Testing a Nanobody Against a TusA-Family Protein, One Change at a Time

The target is a sulfurtransferase TusA family protein from an unclassified Thiobacillus, and the sequence here may be only one domain of it. TusA proteins are known as carriers in sulfur transfer. The binder is a nanobody, a single antibody domain that reaches its target mainly through three loops, CDR1, CDR2 and CDR3. Both chains are numbered sequentially from their first residue.

Target sequence: MEKKIIDARNSFCPGPLMELIAGMKAAAVGDELEVLSTEKGSASDIPEWINKVGHEVIETREEGGVWHIFVRKLK

The site on the target is mixed in character. Cys13 and Pro14 sit in a loop beside a helix that offers the greasy side chains of Leu17, Met18 and Ile21. A second helix brings the acids Asp45 and Glu48, the aromatic Trp49 and the base Lys52. Lys25, His55, Lys73 and Lys75 add polar and positive character at another edge.

Starting binder sequence: QVQLVESGGGLVQAGGSLRLSCAASGNISSSYAVGWYRQTPGSQRELVATILIFDGRPAGNTNYVDSVKGRFTISGDNAKNTVYLQMSSLKPEDTAVYYCNLIELLGEDYEVYHYWGQGTQVTVSS

Structure prediction before any mutation:
């Protein structure tokens, strides 16, 4: 299990999701990924996508204008 | 293979309105992102607005560049596989070729495909 950070802070919809999808493709099952985004919409769109495709949303939080979305690859 | 057809451009006086359409032909995933971009000669394409569609419905978030907030609205019509850009209170500065970009999301295979339309001209006269 590895923990990976995807820095998408200079990206707008659908950029942060696209970077996450690329990171998920490269990740092993059980890996955790953290997406950083300055776009509020990422905090709803990423969890919705992750749940739709059957992975886990660990946590979503906002700190200093940056959204942190934590997910786990389940398959 | 998805083909994008932009329509709705044209000449309009300042303060007027236009509605651009981006229609996707062929079979597409029920989940996709659409962005409207615009470009003037000698410049790079500028993102104007984006919408994300999940399972045939808007995902609840749209984004706009600051210069069009409050004037432009992006929306989708899932029954027609069409995304619209409603442009109101148009200014001469909005004159550009408007391009539709579609990113098809194929779910668990982590595959995405990018498509561009050929563009539609919007000209706003003073």
């Amino acid at each position: 299990m590895e923990k990976k950070i995807i820095d998408a802070r200079n990206s707008f919809c659908p950029g942060p999701l696209m970077e996450l999808i690329a990171g998920m493709k490269a990740a092993a099952v059980g890996d955790e990924l953290e997406v950083l985004s300055t776009e509020k919409g990422s905090a709803s769109d990423i969890p919705e996508w992750i749940n739709k495709v059957g992975h886990e949303v660990i946590e979503t939080r906002e700190e200093g204008g940056v959204w942190h979305i934590f997910v786990r690859k389940l398959k | 293979q998805v083909q994008l057809v932009e329509s709705g451009g044209g000449l309009v006086q300042a303060g007027g309105s236009l509605r651009l359409s981006c229609a996707a032909s062929g079979n597409i995933s029920s989940s996709y992102a659409v962005g409207w971009y615009r470009q003037t000669p000698g410049s790079q394409r500028e993102l104007v607005a984006t919408i994300l569609i999940f399972d045939g419905r808007p995902a609840g978030n749209t984004n706009y560049v600051d210069s069009v907030k409050g004037r432009f609205t992006i929306s989708g019509d899932n029954a027609k596989n069409t995304v619209y850009l409603q442009m109101s209170s148009l200014k001469p500065e909005d004159t550009a070729v408007y391009y539709c970009n579609l990113i098809e999301l194929l779910g668990e295979d982590y595959e995405v495909y990018h498509y561009w339309g050929q563009g539609t001209q919007v000209t706003v006269s003073s």

In the starting model, the binder's CDR2 covers the acidic helix with Leu52 and Phe54, while Asp55 pairs with the target's Lys52. In CDR3, Ile103 and Val112 rest on Met18, Tyr110 lies among Ile21, Met24, Lys25 and Lys73, and Glu108 pairs with Lys75. Every structure here is computed, and so is every verdict on whether a swap strengthens, weakens or preserves binding; nothing has been measured. Each candidate is compared with the running best, which at first is the starting design.

If L105I were the only difference from the running best, would binding remain the same? Yes, it is predicted to stay about the same, so the running best is unchanged. Leu105, in the binder's CDR3, makes only slight contact with the target's Leu17, Met18 and Ile21. Isoleucine touches Leu17, Ile21 and Trp49 just as lightly. The two side chains are alike in size and greasiness, which probably explains the tie.

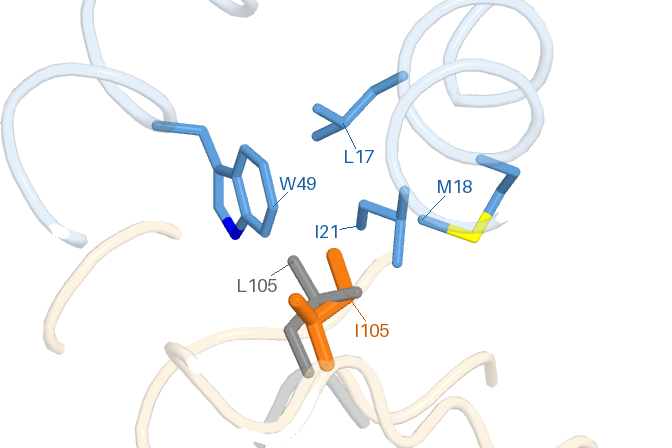
Close-up of L105I, with the old side chain in gray, the new one in orange and target residues Leu17, Met18, Ile21 and Trp49 in blue. These views use one predicted model apiece and draw its polar contacts as dashes; a bond that most other predictions lack is treated as absent in the text.

Determine whether binding rises after E108S/Y110K, both in CDR3. No, it is predicted to fall, and the running best stays. Glu108 forms a salt bridge with the target's Lys75, and Tyr110 packs among Ile21, Met24, Lys25 and Lys73 while hydrogen-bonding to His55. The variant has no reliable modelled pose, so its new contacts are unknown. A likely reason is charge: serine gives up a negative partner, and lysine adds a positive one near target lysines. The pair does not show which swap matters more.

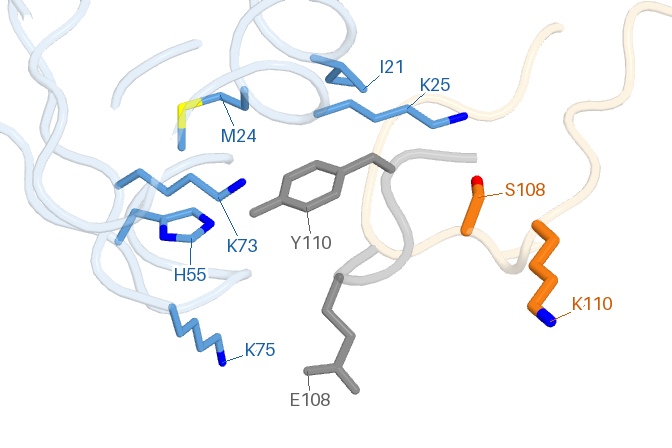
Close-up of E108S/Y110K, laid onto the earlier design's pose, with target residues Ile21, Met24, Lys25, His55, Lys73 and Lys75.

How would binding to the target shift if the binder took on L52Y/F54E? It would likely weaken, by prediction, so neither swap is kept. In CDR2, Leu52 packs against the target's Leu17 and Asp45, and Phe54 covers Leu17, Asp45, Glu48 and Trp49. The new contacts cannot be modelled with confidence. Glutamate probably suits this spot poorly, since it would bring negative charge towards Asp45 and Glu48, but the share owed to L52Y is unresolved.

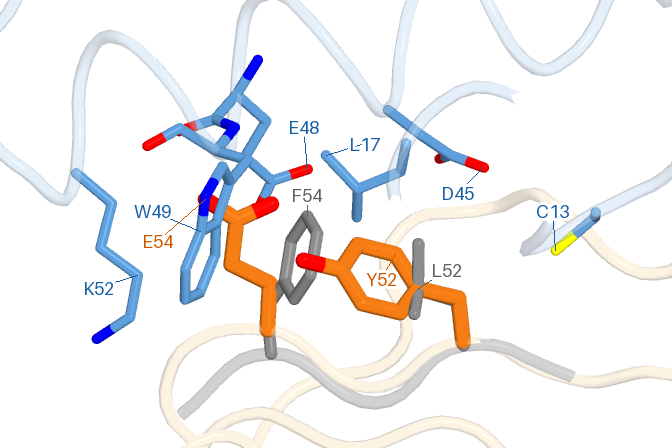
Close-up of L52Y/F54E, laid onto the earlier design's pose, with target residues Cys13, Leu17, Asp45, Glu48, Trp49 and Lys52.

Is binding better after F54G, or not? Not. It's predicted to be worse, and the running best keeps Phe54. This candidate tests position 54 alone. The phenylalanine lies over the target's Leu17, Asp45, Glu48 and Trp49, and glycine has no side chain to replace it. Although the variant's pose is uncertain, the loss of that broad aromatic surface is a reasonable explanation.

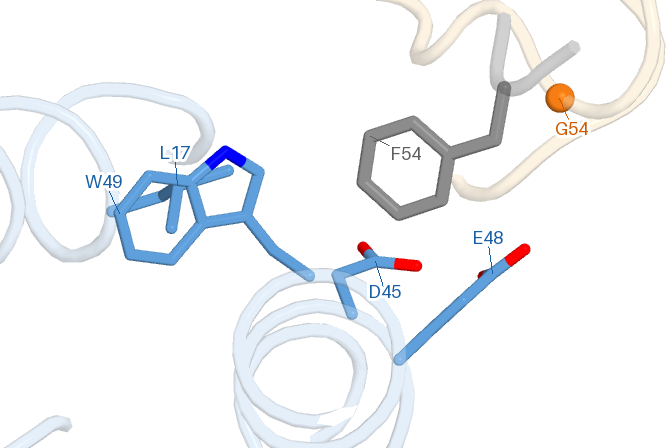
Close-up of F54G, with target residues Leu17, Asp45, Glu48 and Trp49.

Evaluate how I103P affects this binder compared with the running best. It probably underperforms the reference, so Ile103 remains. This CDR3 isoleucine packs on the target's Met18. Proline is smaller and restricts the backbone, so it may disturb the loop as well as trim the contact. No dependable pose is available to show which happens.

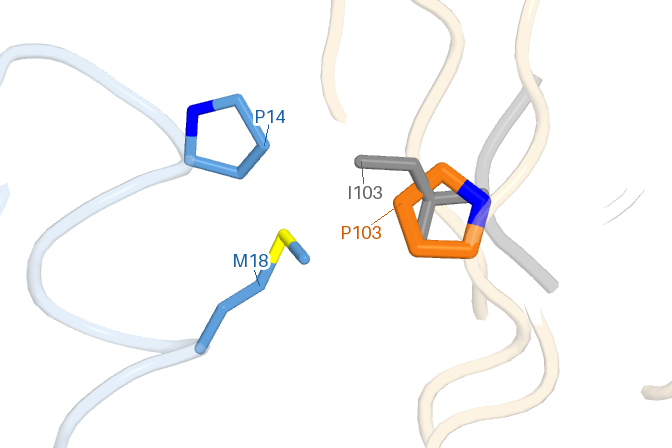
Close-up of I103P, with target residues Pro14 and Met18.

If L52V/D55G were the only difference from the running best, would binding remain the same? No, it is predicted to decrease, and the running best is untouched. Both positions are in CDR2. Leu52 packs on the target's Leu17 and Asp45, while Asp55 forms a salt bridge with Lys52. Valine is a shorter greasy side chain, and glycine removes the negative charge altogether. Either loss could contribute; the pair cannot separate them, and the variant's own contacts are not reliably modelled.

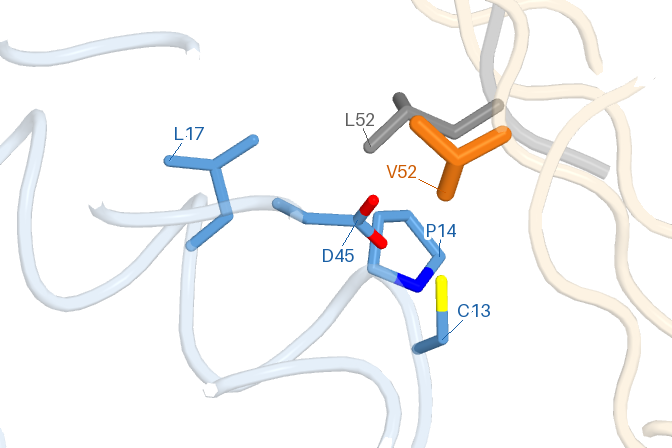
Close-up of L52V, with target residues Cys13, Pro14, Leu17 and Asp45.

Determine whether binding rises after Y110R. No, it falls, and the predicted drop is large, so Tyr110 stays. With no other edit present, the result belongs to this CDR3 position. The tyrosine packs beside the target's Lys25 and Lys73 as well as Ile21 and Met24, and hydrogen-bonds to His55. Arginine probably suffers from bringing positive charge to a lysine-rich edge, though its actual placement is uncertain.

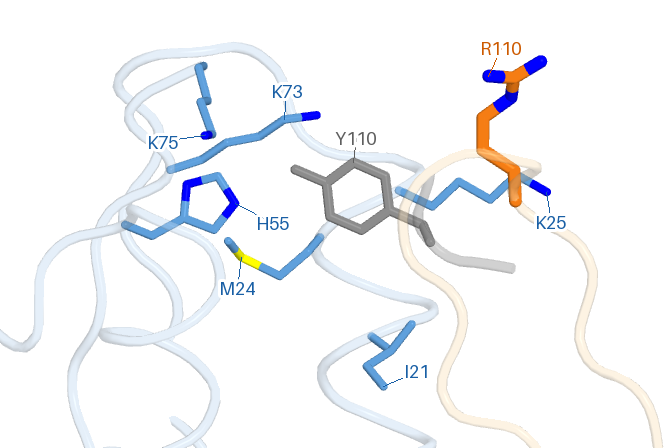
Close-up of Y110R, laid onto the earlier design's pose, with target residues Ile21, Met24, Lys25, His55, Lys73 and Lys75.

How would binding to the target shift if the binder took on I103P/V112M? It would likely weaken a great deal, according to the prediction, and the running best stands. Ile103 and Val112 are two CDR3 side chains that both pack on the target's Met18. I103P alone is already predicted to be worse, so it probably accounts for part of the drop. The larger fall here hints that V112M does not help, but the methionine is never tried alone and no firm pose shows where it goes.

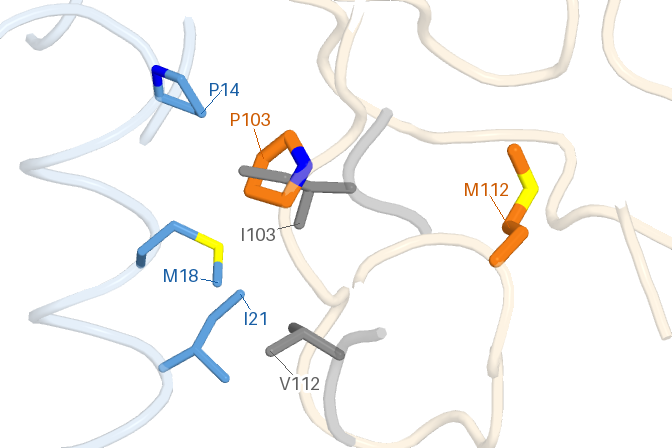
Close-up of I103P/V112M, laid onto the earlier design's pose, with target residues Pro14, Met18 and Ile21.

Is binding better after A33S/A59K, or not? Not better; predicted to be about unchanged, so neither swap is carried forward. In CDR1, Ser33 still packs on the target's Pro14, as Ala33 does. In CDR2, Ala59 only grazes Asp45 and Glu48, and Lys59 makes no lasting contact with the target. Elsewhere, Val112 loses its packing on Met18. Small serine probably fits where small alanine did, while the new lysine's charge finds no stable partner.

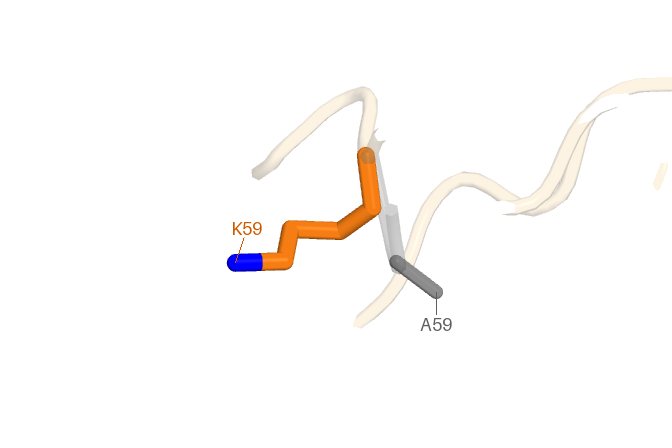
Close-up of A59K, with the old binder laid onto the new pose and no target residue close enough to be drawn.

Evaluate how V112L affects this binder compared with the running best. It probably outperforms the reference, so V112L becomes part of the running best. In CDR3, Val112 packs on the target's Met18, whereas Leu112 reaches both Met18 and Ile21. The longer greasy side chain probably suits this greasy patch better. The model also moves the packing of Thr50 from Cys13 to Pro14 and loses the salt bridge between Glu108 and Lys75, yet the predicted outcome still improves.

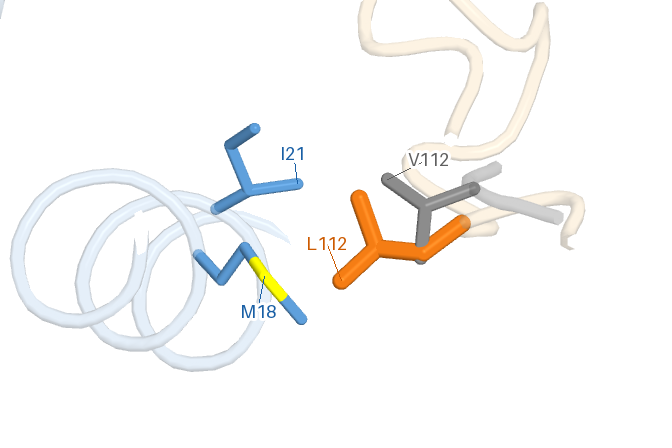
Close-up of V112L, with target residues Met18 and Ile21.

If I103L/L105Y were the only difference from the running best, would binding remain the same? No, it is predicted to decrease, and the running best still carries only V112L. In CDR3, Leu103 keeps Met18 and adds Pro14. Tyr105 packs on the target's Leu17, Ile21 and Trp49, where Leu105 had offered a backbone hydrogen bond to Trp49. Meanwhile Phe54 loses its packing on Leu17 and Asp45. The bulkier tyrosine may crowd out that useful contact, though the two swaps are not separated.

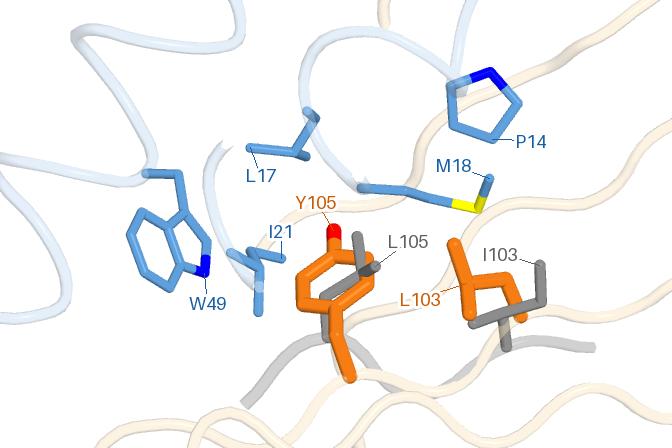
Close-up of I103L/L105Y, with target residues Pro14, Leu17, Met18, Ile21 and Trp49.

Determine whether binding rises after S30E/E104D. Yes, it is predicted to rise, and both swaps join V112L in the running best. In CDR1, Ser30 barely reaches the target's Lys52, while Glu30 packs against it. Opposite charges probably make this a better match. In CDR3, residue 104 has no lasting target contact as either glutamate or aspartate. The contacts therefore point towards S30E, but no candidate tests it alone.

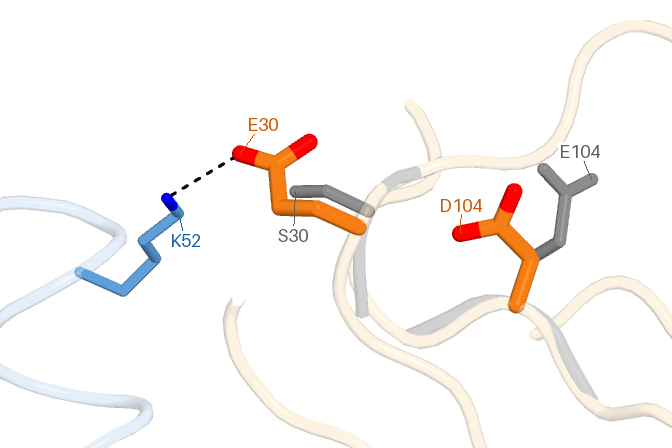
Close-up of S30E/E104D, with target residue Lys52.

How would binding to the target shift if the binder took on S31I? It would probably strengthen, by prediction, and S31I enters the running best. Ser31, next door in CDR1, only brushes the target's Lys52. Ile31 packs on both Trp49 and Lys52, so its larger, greasier side chain probably makes better use of the tryptophan's surface. The gain comes even though the binder's Asn61 loses a hydrogen bond to the backbone of Gly41.

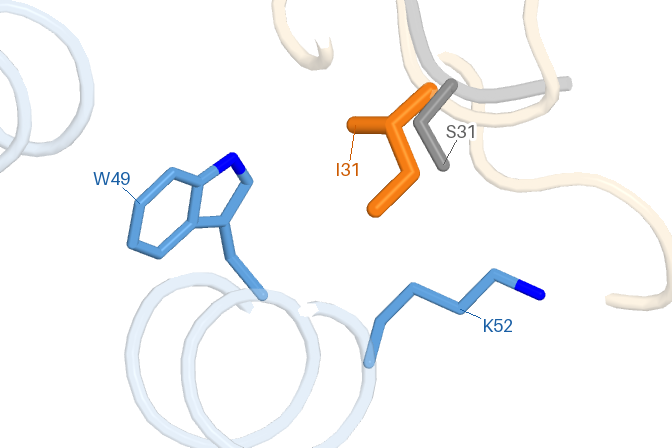
Close-up of S31I, with target residues Trp49 and Lys52.

Is binding better after A33E/I103F, or not? Not. It's predicted to be far worse, and the running best is unchanged. Ala33 in CDR1 packs on the target's Pro14, and Ile103 in CDR3 packs on Met18. The swaps put a large charged side chain at the first position and a bulky aromatic at the second. Added size may be hard to fit in either place, but the pose is unreliable and the blame cannot be divided.

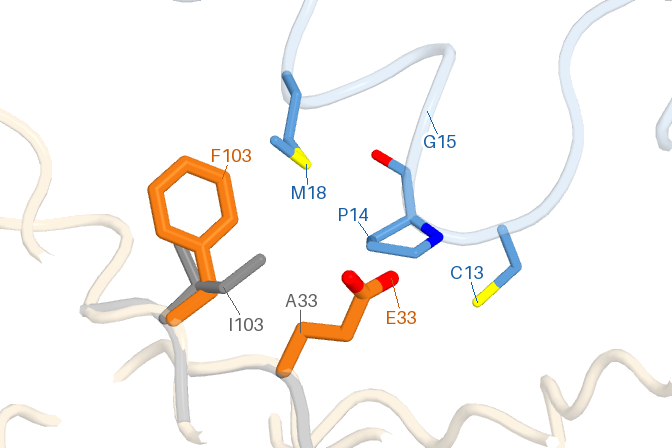
Close-up of A33E/I103F, laid onto the earlier design's pose, with target residues Cys13, Pro14, Gly15 and Met18.

Evaluate how T50Y/F54K affects this binder compared with the running best. It probably underperforms the reference, so both CDR2 swaps are dropped. Tyr50 packs on the target's Cys13 and Pro14 but no longer hydrogen-bonds to the backbone of Cys13, as Thr50 does. Lys54 gains salt bridges with Asp45 and Glu48, and other new contacts appear, including one between Asp55 and Lys52. However, the binder's Arg57 loses its salt bridge with Glu48. Perhaps the new positive charge partly duplicates what Arg57 already supplies; the contacts alone do not settle it.

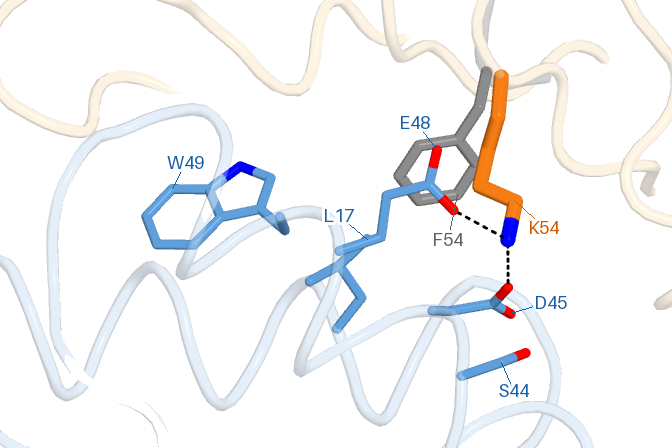
Close-up of F54K, with target residues Leu17, Ser44, Asp45, Glu48 and Trp49.

If Y110W were the only difference from the running best, would binding remain the same? No, it is predicted to decrease, and Tyr110 stays. In the running best this tyrosine packs on the target's Met24, Lys25, Trp49 and Lys73, and hydrogen-bonds to His55 and to the backbone of Lys75. Trp110 still packs on Met24, Lys25 and Trp49, but loses both hydrogen bonds and Lys73. An aromatic ring alone is probably not enough; tyrosine's hydroxyl seems to matter too.

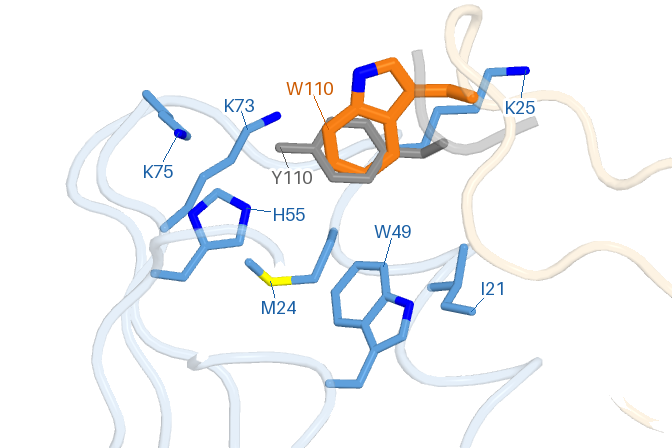
Close-up of Y110W, with target residues Ile21, Met24, Lys25, Trp49, His55, Lys73 and Lys75.

Determine whether binding rises after F54P/L112F. No, it falls, with a large predicted loss, so neither swap is kept. Phe54 in CDR2 packs on the target's Asp45 and Glu48, and Leu112 in CDR3 packs on Met18 and Ile21. Proline lacks the aromatic ring, a plausible source of harm given how F54G fared. What phenylalanine does at position 112 remains unclear, because the pair is not split and has no trustworthy pose.

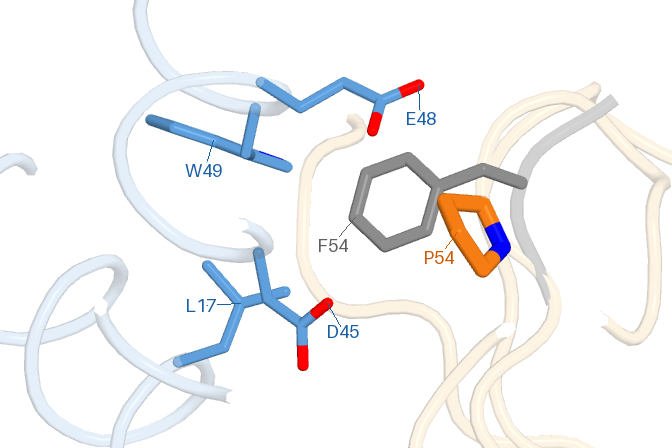
Close-up of F54P/L112F, laid onto the earlier design's pose, with target residues Leu17, Asp45, Glu48 and Trp49.

How would binding to the target shift if the binder took on I103H? It would probably not shift, by prediction, so Ile103 is retained. The histidine in CDR3 packs on the target's Met18, just as the isoleucine does. Keeping that one contact probably accounts for the similar result, despite histidine's greater polarity.

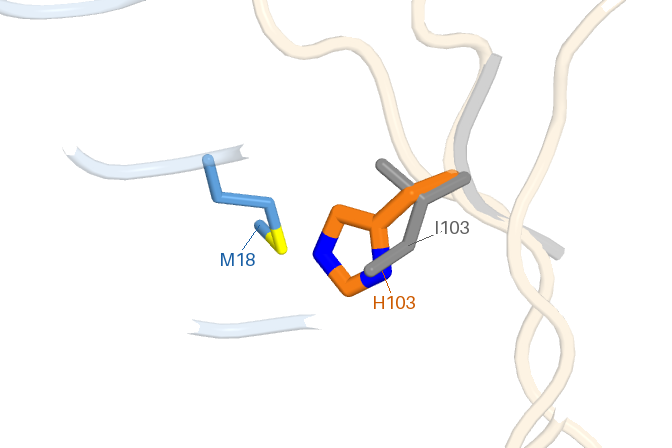
Close-up of I103H, with target residue Met18.

The overall best is therefore the starting design with S30E, S31I, E104D and V112L, predicted to bind far better than the start.

Final binder sequence: QVQLVESGGGLVQAGGSLRLSCAASGNISEIYAVGWYRQTPGSQRELVATILIFDGRPAGNTNYVDSVKGRFTISGDNAKNTVYLQMSSLKPEDTAVYYCNLIDLLGEDYELYHYWGQGTQVTVSS

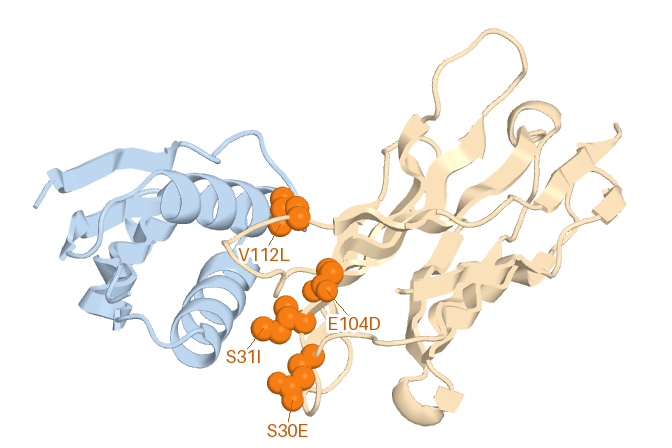
The whole final complex, with the target in pale blue, the binder in pale orange and the side chains that differ from the start as orange spheres.

What does this target want from a binder? The predictions favor a greasy CDR3 contact at position 112, where leucine beats valine by covering Met18 and Ile21. They favor tyrosine at 110: arginine and tryptophan are each worse alone, and lysine is worse in a pair. That position seems to need both an aromatic ring and hydrogen bonding, without added positive charge.

In CDR2, phenylalanine is favored at 54 over the acidic helix. Glycine is worse alone, while glutamate, lysine and proline appear only in losing pairs. Leucine at 52 and threonine at 50 also look worth keeping, though their replacements were never tested singly. In CDR1, the predictions favor isoleucine at 31 against Trp49 and Lys52, and probably glutamate at 30, whose final model forms a salt bridge with Lys52. Position 33 seems to favor a small residue beside Pro14, on paired evidence only.

Position 103 is more tolerant, accepting histidine as well as isoleucine, but proline is best avoided. Position 105 accepts isoleucine in place of leucine. Finally, a gained contact is no guarantee: the lysine at 54 finds acidic partners, yet its pair is still predicted to bind less well.